Side-chain requirements for a minibinder against a bacterial ArsR-family regulator

The site on this bacterial DNA-binding transcriptional regulator of the ArsR family posed a problem of mixed chemistry. It combined a proline-rich N-terminal loop with exposed tyrosines and several acidic side chains, so a partner had to cover nonpolar surface while accommodating charges and backbone groups that would otherwise face water. All structures and binding outcomes described here were computed, and none was measured.

The target sequence was: MPELLPQPTREEIDLSVVFSTLSDPLRRTAIAFLATLPDYEERNCVSFGFPVAKASLTHHFKILREAGLISQIDYGNRRASSLRRDDIEARFPGLLAMLTDELNREGGIEKAVNSAGKR

The starting binder, 69 residues long with two main helices, was: MKSYKDLNKRQKKALEEQYKLREEVLREKRKLKRRKKQGKNVEEQEVKIKKAEYILKESRKKLYELLRE

Here is the predicted structure of the unmutated complex.
């Protein structure tokens, strides 16, 4: 059976947690990349191409989920992540645009992904 | 924090329907990949899968809207 992994409600999303979560370049890059995708698009954590171990990616995406920035559904063999765009825009209007603008200023998704992984 | 066990009946049903649709799309994609490797024509099946993927995306939108309740 599919399972929705634990996530905060829109009202439970906390500004300080979001800032702390997004201070990490890998997590910030992941959110900015998801923001460029069509609404409701799903990705697994390895599909982003970050050059880090899968265990590290799993940890980063757990932090993103617990901050309320993504939803994760566990289908058994695969875990899918999607951006909580409507919740983020409702709580933090303009945040996603700021993140995508910074991603573009840093040279785009591939450059940011490679830079985040080198830490 | 909310998880699957904290969902109401309507939300659980939507999640289960999403799962079934996703599994069907994945199964058809694997079948199509095998057919391509065998050199068979797959144009009609590609259109069918594209339509099924659209239905899946609409179901996903409904699921995430219900999860906000």
């Amino acid at each position: 059976m599919p399972e929705l992994l634990p996530q905060p409600t829109r009202e439970e999303i906390d500004l300080s947690v979001v800032f702390s979560t997004l201070s990490d370049p890998l997590r910030r890059t992941a959110i900015a990349f998801l923001a460029t995708l069509p609404d409701y698009e799903e990705r697994n954590c390895v599909s982003f191409g970050f050059p880090v171990a899968k265990a590290s990616l799993t940890h980063h995406f757990k932090i993103l989920r617990e901050a309320g920035l993504i939803s994760q559904i566990d289908y058994g063999n695969r875990r899918a992540s999607s951006l909580r765009r409507d919740d983020i825009e409702a709580r933090f209007p303009g945040l996603l645009a700021m993140l995508t603008d910074e991603l573009n200023r840093e040279g785009g998704i591939e450059k940011a992904v490679n830079s985040a992984g080198k830490r | 924090m909310k998880s699957y066990k904290d969902l109401n009946k309507r939300q659980k049903k939507a999640l289960e329907e999403q799962y079934k649709l996703r599994e069907e799309v994945l199964r058809e994609k694997r079948k199509l990949k095998r057919r391509k490797k065998q050199g068979k024509n797959v144009e009609e099946q590609e259109v069918k899968i594209k339509k099924a993927e659209y239905i899946l995306k609409e179901s996903r939108k409904k699921l995430y809207e219900l999860l906000r309740e």

Each round made one or two swaps in the parent, meaning the best design up to that point, and was compared with it.

The first round combined S3G with Q18Y, and the model predicted that the pair would make the binder bind better. In the binder's N-terminal loop, S3 had rested against target P6, which glycine only grazed. In the first helix, Q18 had scarcely reached target E42 and Y75, whereas tyrosine lay against both and hydrogen-bonded to E42, while binder R60 lost its salt bridge to that glutamate. The ring may have added useful surface, but neither swap could be credited alone. The double variant became the parent.

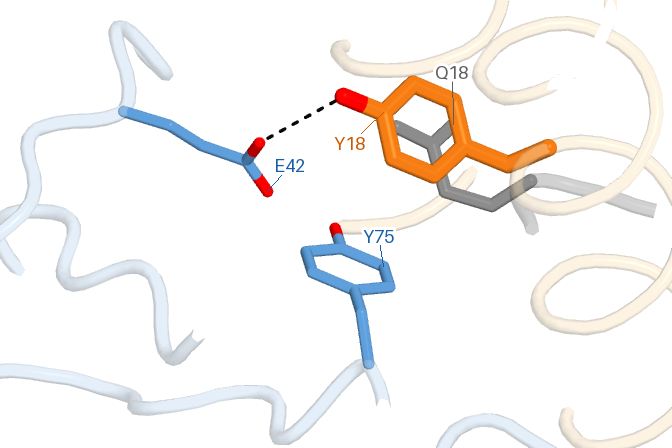
Q18Y beside target E42 and Y75, with the old side chain in gray, the new one in orange and target residues in blue. Throughout, dashed lines are the polar contacts of just the one model drawn; a bond that most other predictions lack is treated as absent in the text.

The K61V variant, altered in the second helix, performed on par with the parent in the prediction. Valine leaned on target Y40 as lysine had, and binder E65 also came against that ring. The contact apparently needed neither a long side chain nor a charge. The parent was kept.

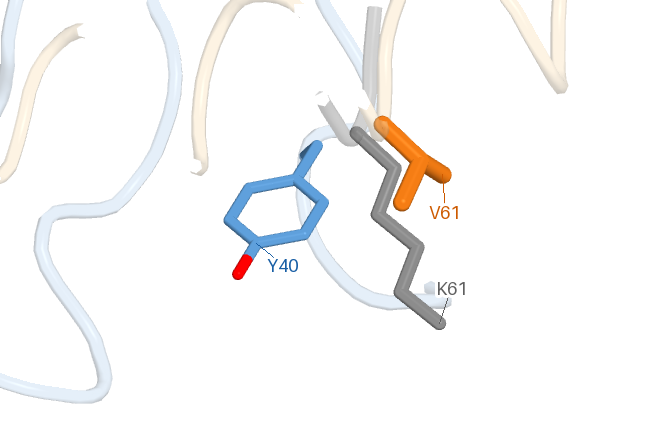
K61V beside target Y40.

The computed affinity of L63V, also in the second helix, came out far behind the parent's. Both leucine and valine made only glancing contact with target I73, so the local contacts did not explain the drop. Elsewhere, binder Y64 gained contact with target S71 and binder M1 lost a backbone hydrogen bond to target E12. Valine, which suits helices less well, may have disturbed the binder's own packing.

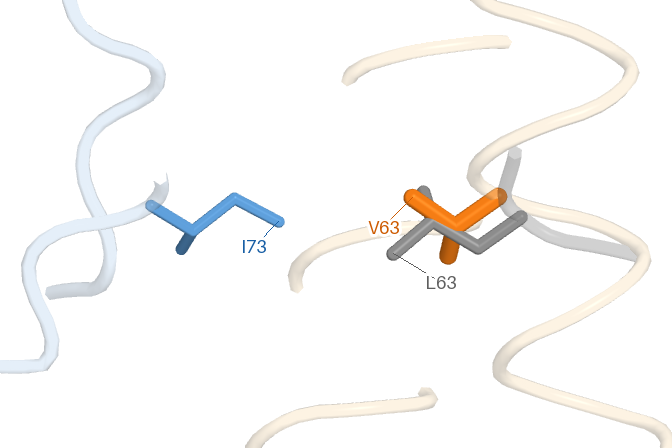
L63V beside target I73.

With R60H in the second helix, predicted binding was impaired. Histidine preserved arginine's contacts with target Y40 and E42, including a hydrogen bond to the Y40 backbone, but not the salt bridge that this parent made with target E41. Nearby, binder Y64 lost a hydrogen bond to target E42 and traded target S82 for S71. A short, mostly neutral side chain seemed a poor match for this acidic patch.

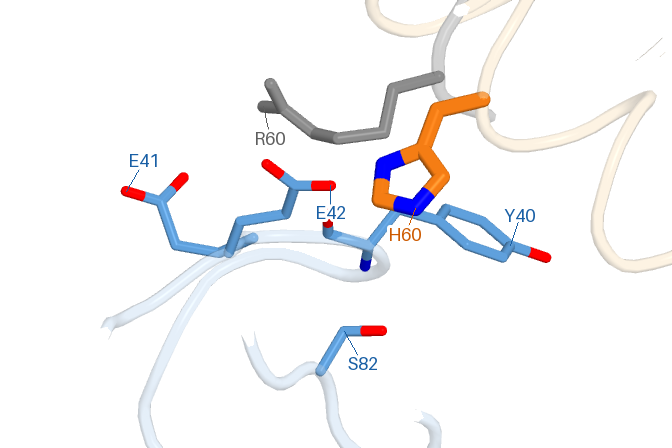
R60H among target Y40, E41, E42 and S82.

M1N, at the binder's N-terminus, sent modelled binding down. Methionine had lain across target P6, Q7, P8 and E66 and made a backbone hydrogen bond to E12; asparagine retained only P6 and Q7. A flexible, nonpolar chain probably covered the proline rings better than a short amide could.

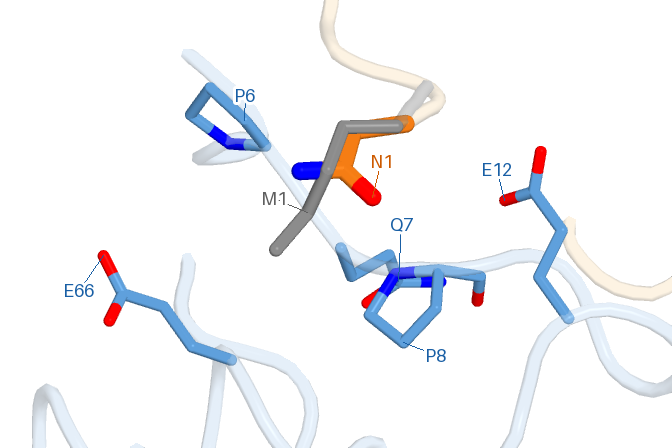
M1N near target P6, Q7, P8, E12 and E66.

The Y18V variant was expected to bind the target far better than the parent. Valine gave up the tyrosine's hydrogen bond and packing with target E42, and only brushed target Y75. The binder also shifted: its Y4 left target E3 and L4 for Q7, taking over the backbone pairing from binder K2, and its G3 made a backbone hydrogen bond to target E12. The tyrosine's contacts were thus dispensable. A compact nonpolar residue may have allowed better seating than either tyrosine or glutamine, although the contacts alone did not establish this. Y18V was carried forward.

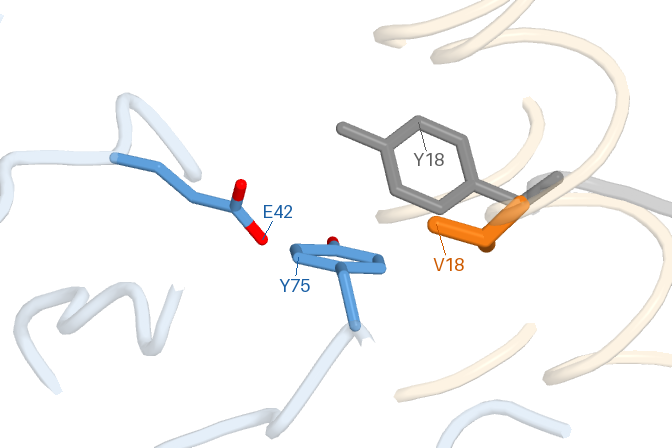
Y18V beside target E42 and Y75.

When R60I was made, the binder was predicted to bind far worse. In the new parent, R60 again formed a salt bridge with target E42. Isoleucine still touched target Y40 and E42 but could not pair with the acid, and a new bridge from binder R22 to E42 did not make up the loss. As with histidine, contact without a positive charge appeared insufficient.

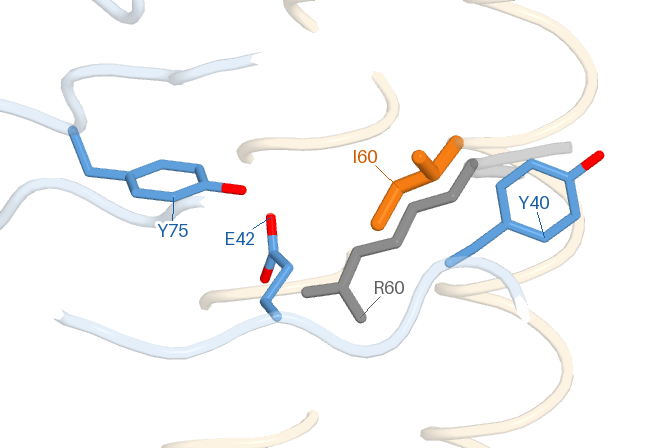
R60I with target Y40, E42 and Y75.

Against the target, the K2I variant outperformed the parent in the model. In the binder's N-terminal loop, K2 had made a backbone hydrogen bond to target E12; I2 instead paired backbone to backbone with target Q7. Binder Y4 returned to packing on target E3 and pairing with L4, while binder G3 let go of E12. Since the new bonds involved the main chain, isoleucine may have helped through its preference for extended conformations. This variant became the parent.

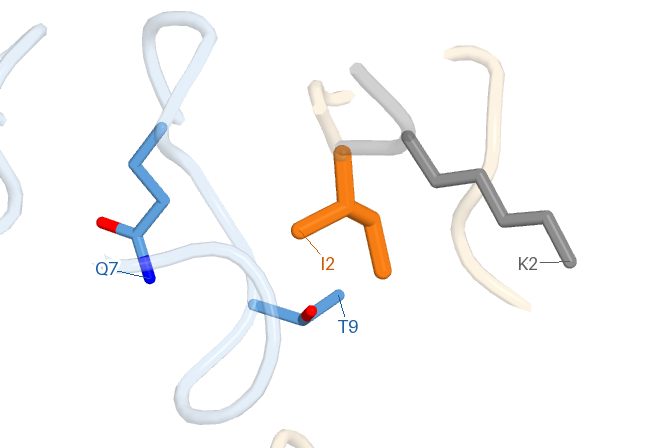
K2I near target Q7 and T9, with the old binder laid onto the new pose.

For E16M together with R60Q, predicted affinity fell far behind. In the first helix, methionine touched target M1 and P2 just as glutamate had. Glutamine at 60 hydrogen-bonded to target E42 but lost arginine's salt bridge and its packing on Y40 and E42, although binder K57 gained a bridge to target E41. The result was consistent with the other replacements of R60, but a contribution from E16M could not be excluded.

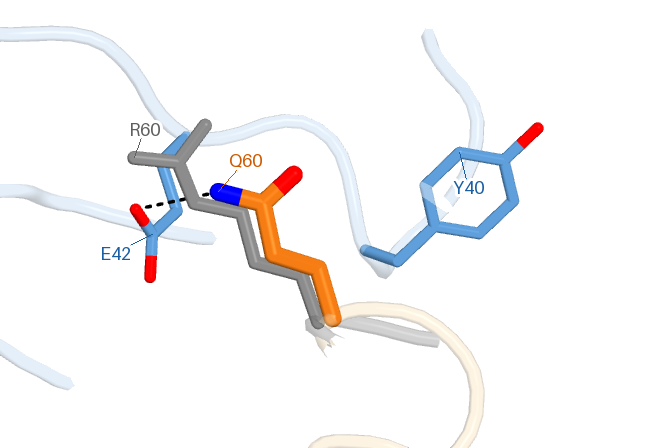
R60Q beside target Y40 and E42, with the old binder laid onto the new pose.

L15E, in the first helix, left computed binding severely impaired. Leucine had nestled against target P2, E3 and I73, whereas the glutamate variant adopted a different pose in which it met P2 and Y75. Placing a carboxylate on a largely nonpolar patch, next to another glutamate, was probably too costly.

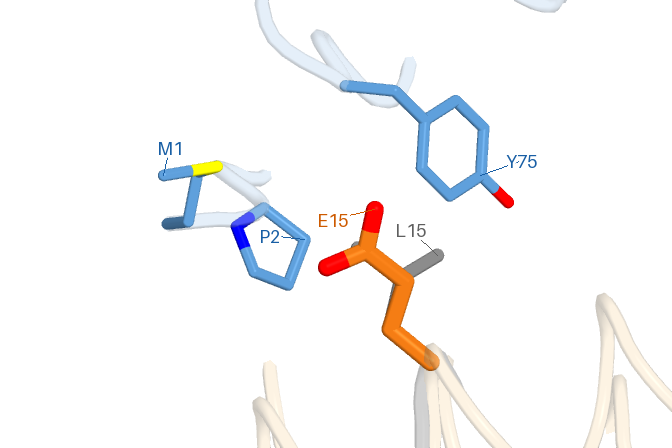
L15E near target M1, P2 and Y75, with the old binder laid onto the new pose.

L15A and R60L, made together, took predicted binding sharply down. The model could not place this variant with confidence, so no new contacts could be assigned. Alanine removed most of the side chain that had met target P2, E3 and I73, and leucine removed the charge that had paired with target E42. Either loss might have been enough.

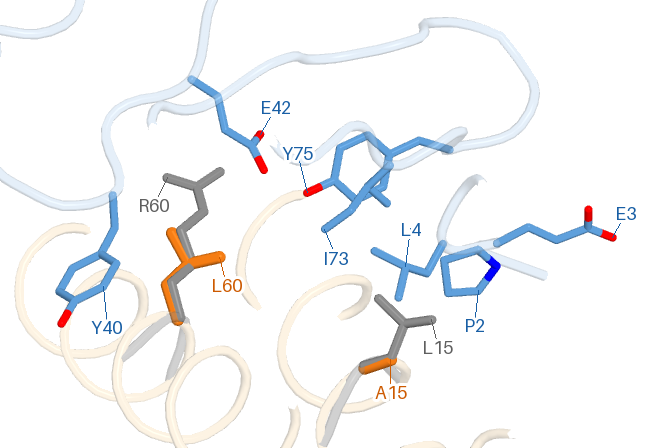
L15A and R60L laid onto the earlier design's pose, with target P2, E3, L4, Y40, E42, I73 and Y75.

The variant carrying R22L and K61I was expected to bind far worse. Leucine, in the first helix, still lay against target Y75, and isoleucine against target Y40, but binder E16 lost touch with target P2 and binder K57 with Y40. The earlier tolerance of valine at 61 cast suspicion on R22L, without isolating it.

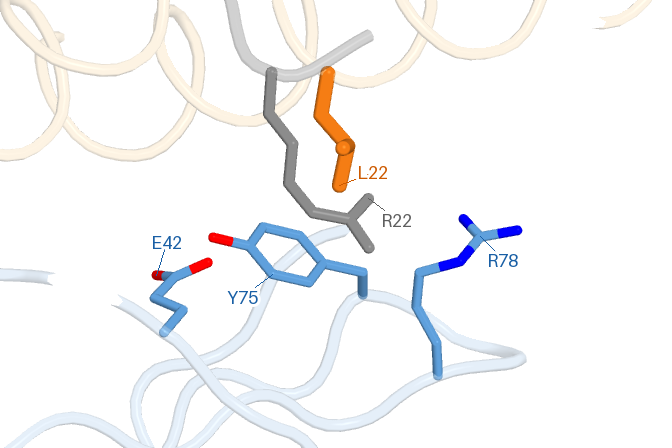
R22L near target E42, Y75 and R78.

If L15N was made, the model indicated, the binder would bind far worse. No reliable pose emerged to replace the one in which leucine met target P2, E3 and I73. Asparagine is close to leucine in size but polar, which suggested that this patch needed a hydrocarbon surface.

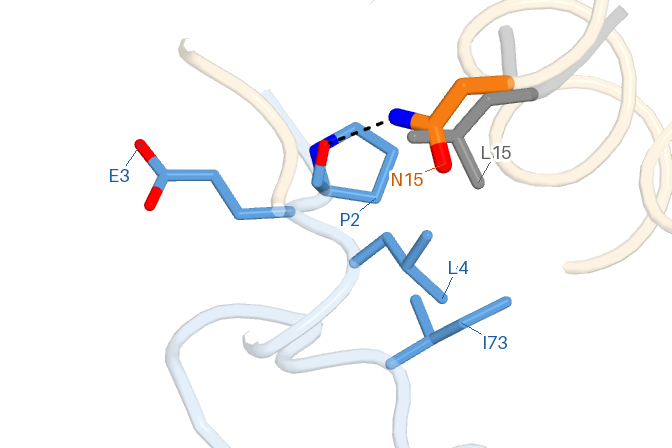
L15N with target P2, E3, L4 and I73.

The L15I variant performed far below the parent in the prediction. Isoleucine kept target P2 but lost E3 and I73, and binder E16 slipped off P2. Hydrophobicity alone was evidently not enough: moving the branch closer to the backbone seemed to spoil the fit.

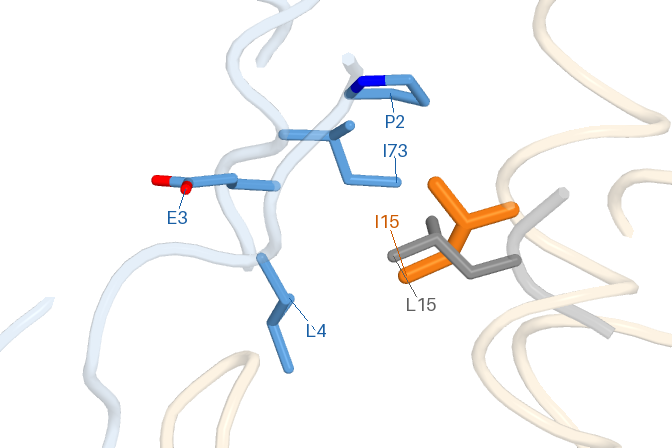
L15I with target P2, E3, L4 and I73.

The modelled affinity of R22M came out far behind the parent's. Methionine rested on target Y75 as arginine had, yet binder K57 and R60 both lost contact with target Y40. Gains elsewhere, including a hydrogen bond from binder Y64 to target E42, did not compensate. Because both neutral replacements of R22 kept the Y75 contact, arginine's charge may have mattered near this acidic surface, even though it formed no salt bridge with the target in the parent.

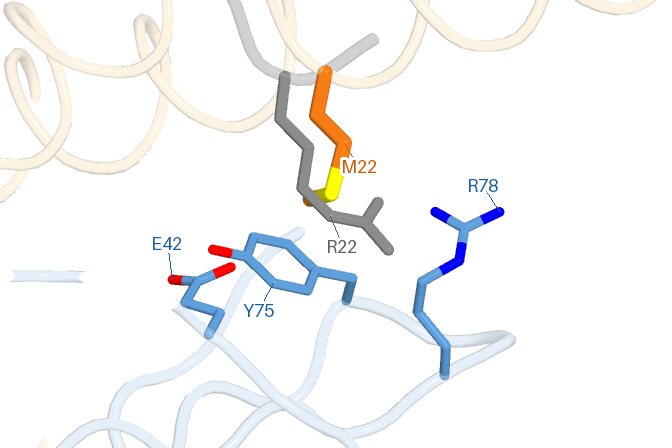
R22M near target E42, Y75 and R78.

With K61R, predicted binding was essentially unchanged. Arginine lay against target Y40 as lysine and valine had, suggesting that this position accepted quite different side chains. The parent was retained.

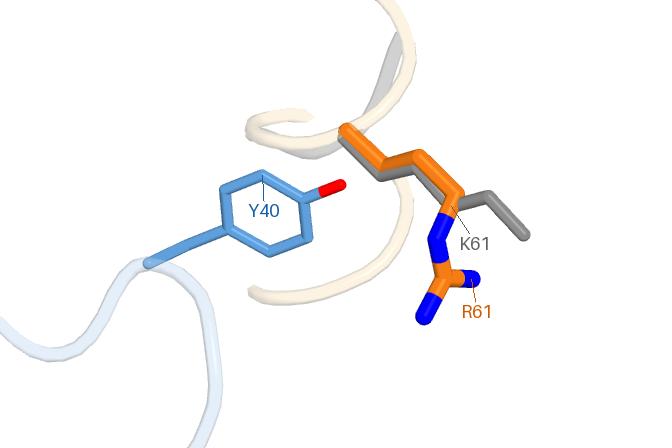
K61R beside target Y40.

The best design overall was therefore the one reached with K2I. It differed from the start by K2I, S3G and Q18V, had a confidently modelled interface, and was predicted to bind far better than the starting binder.

Its sequence was: MIGYKDLNKRQKKALEEVYKLREEVLREKRKLKRRKKQGKNVEEQEVKIKKAEYILKESRKKLYELLRE

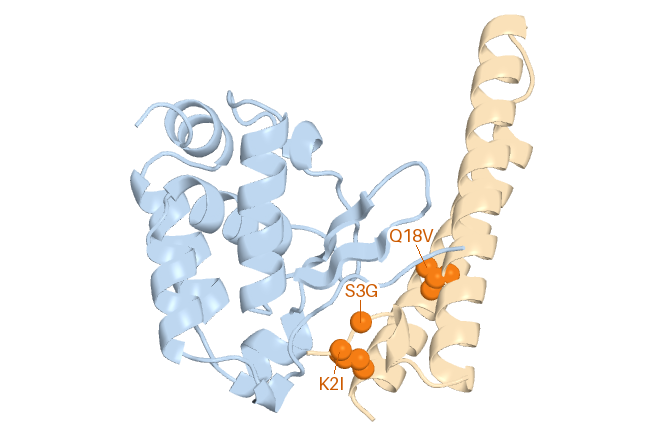
The whole final complex, with the target in pale blue, the binder in pale orange and the side chains that differ from the start as orange spheres.

Taken together, the predictions favored a binder that held both the target's N-terminal loop and the patch around its Y40 and E42. Along that loop, they favored methionine at binder position 1 to cover the prolines, and isoleucine at 2, with the backbones of binder I2 and Y4 paired to target Q7 and L4. Leucine at 15 fitted target P2, E3 and I73, where a charged, polar or differently branched residue was heavily penalized. At the second patch, arginine at 60 supplied both packing and a counter-charge, and arginine at 22, against target Y75, was preferred to nonpolar substitutes.

Between these anchors, compact valine was favored over tyrosine at binder position 18. Leucine was favored over valine at 63 despite its slight contact, while 61 tolerated lysine, arginine or valine. Binder Y19, Y64, L67 and R68 also contacted the target but were never varied. The changes to avoid, by these predictions, were reshaping L15, shortening L63, putting a short polar residue in place of M1, and removing the positive charge at 22 or 60.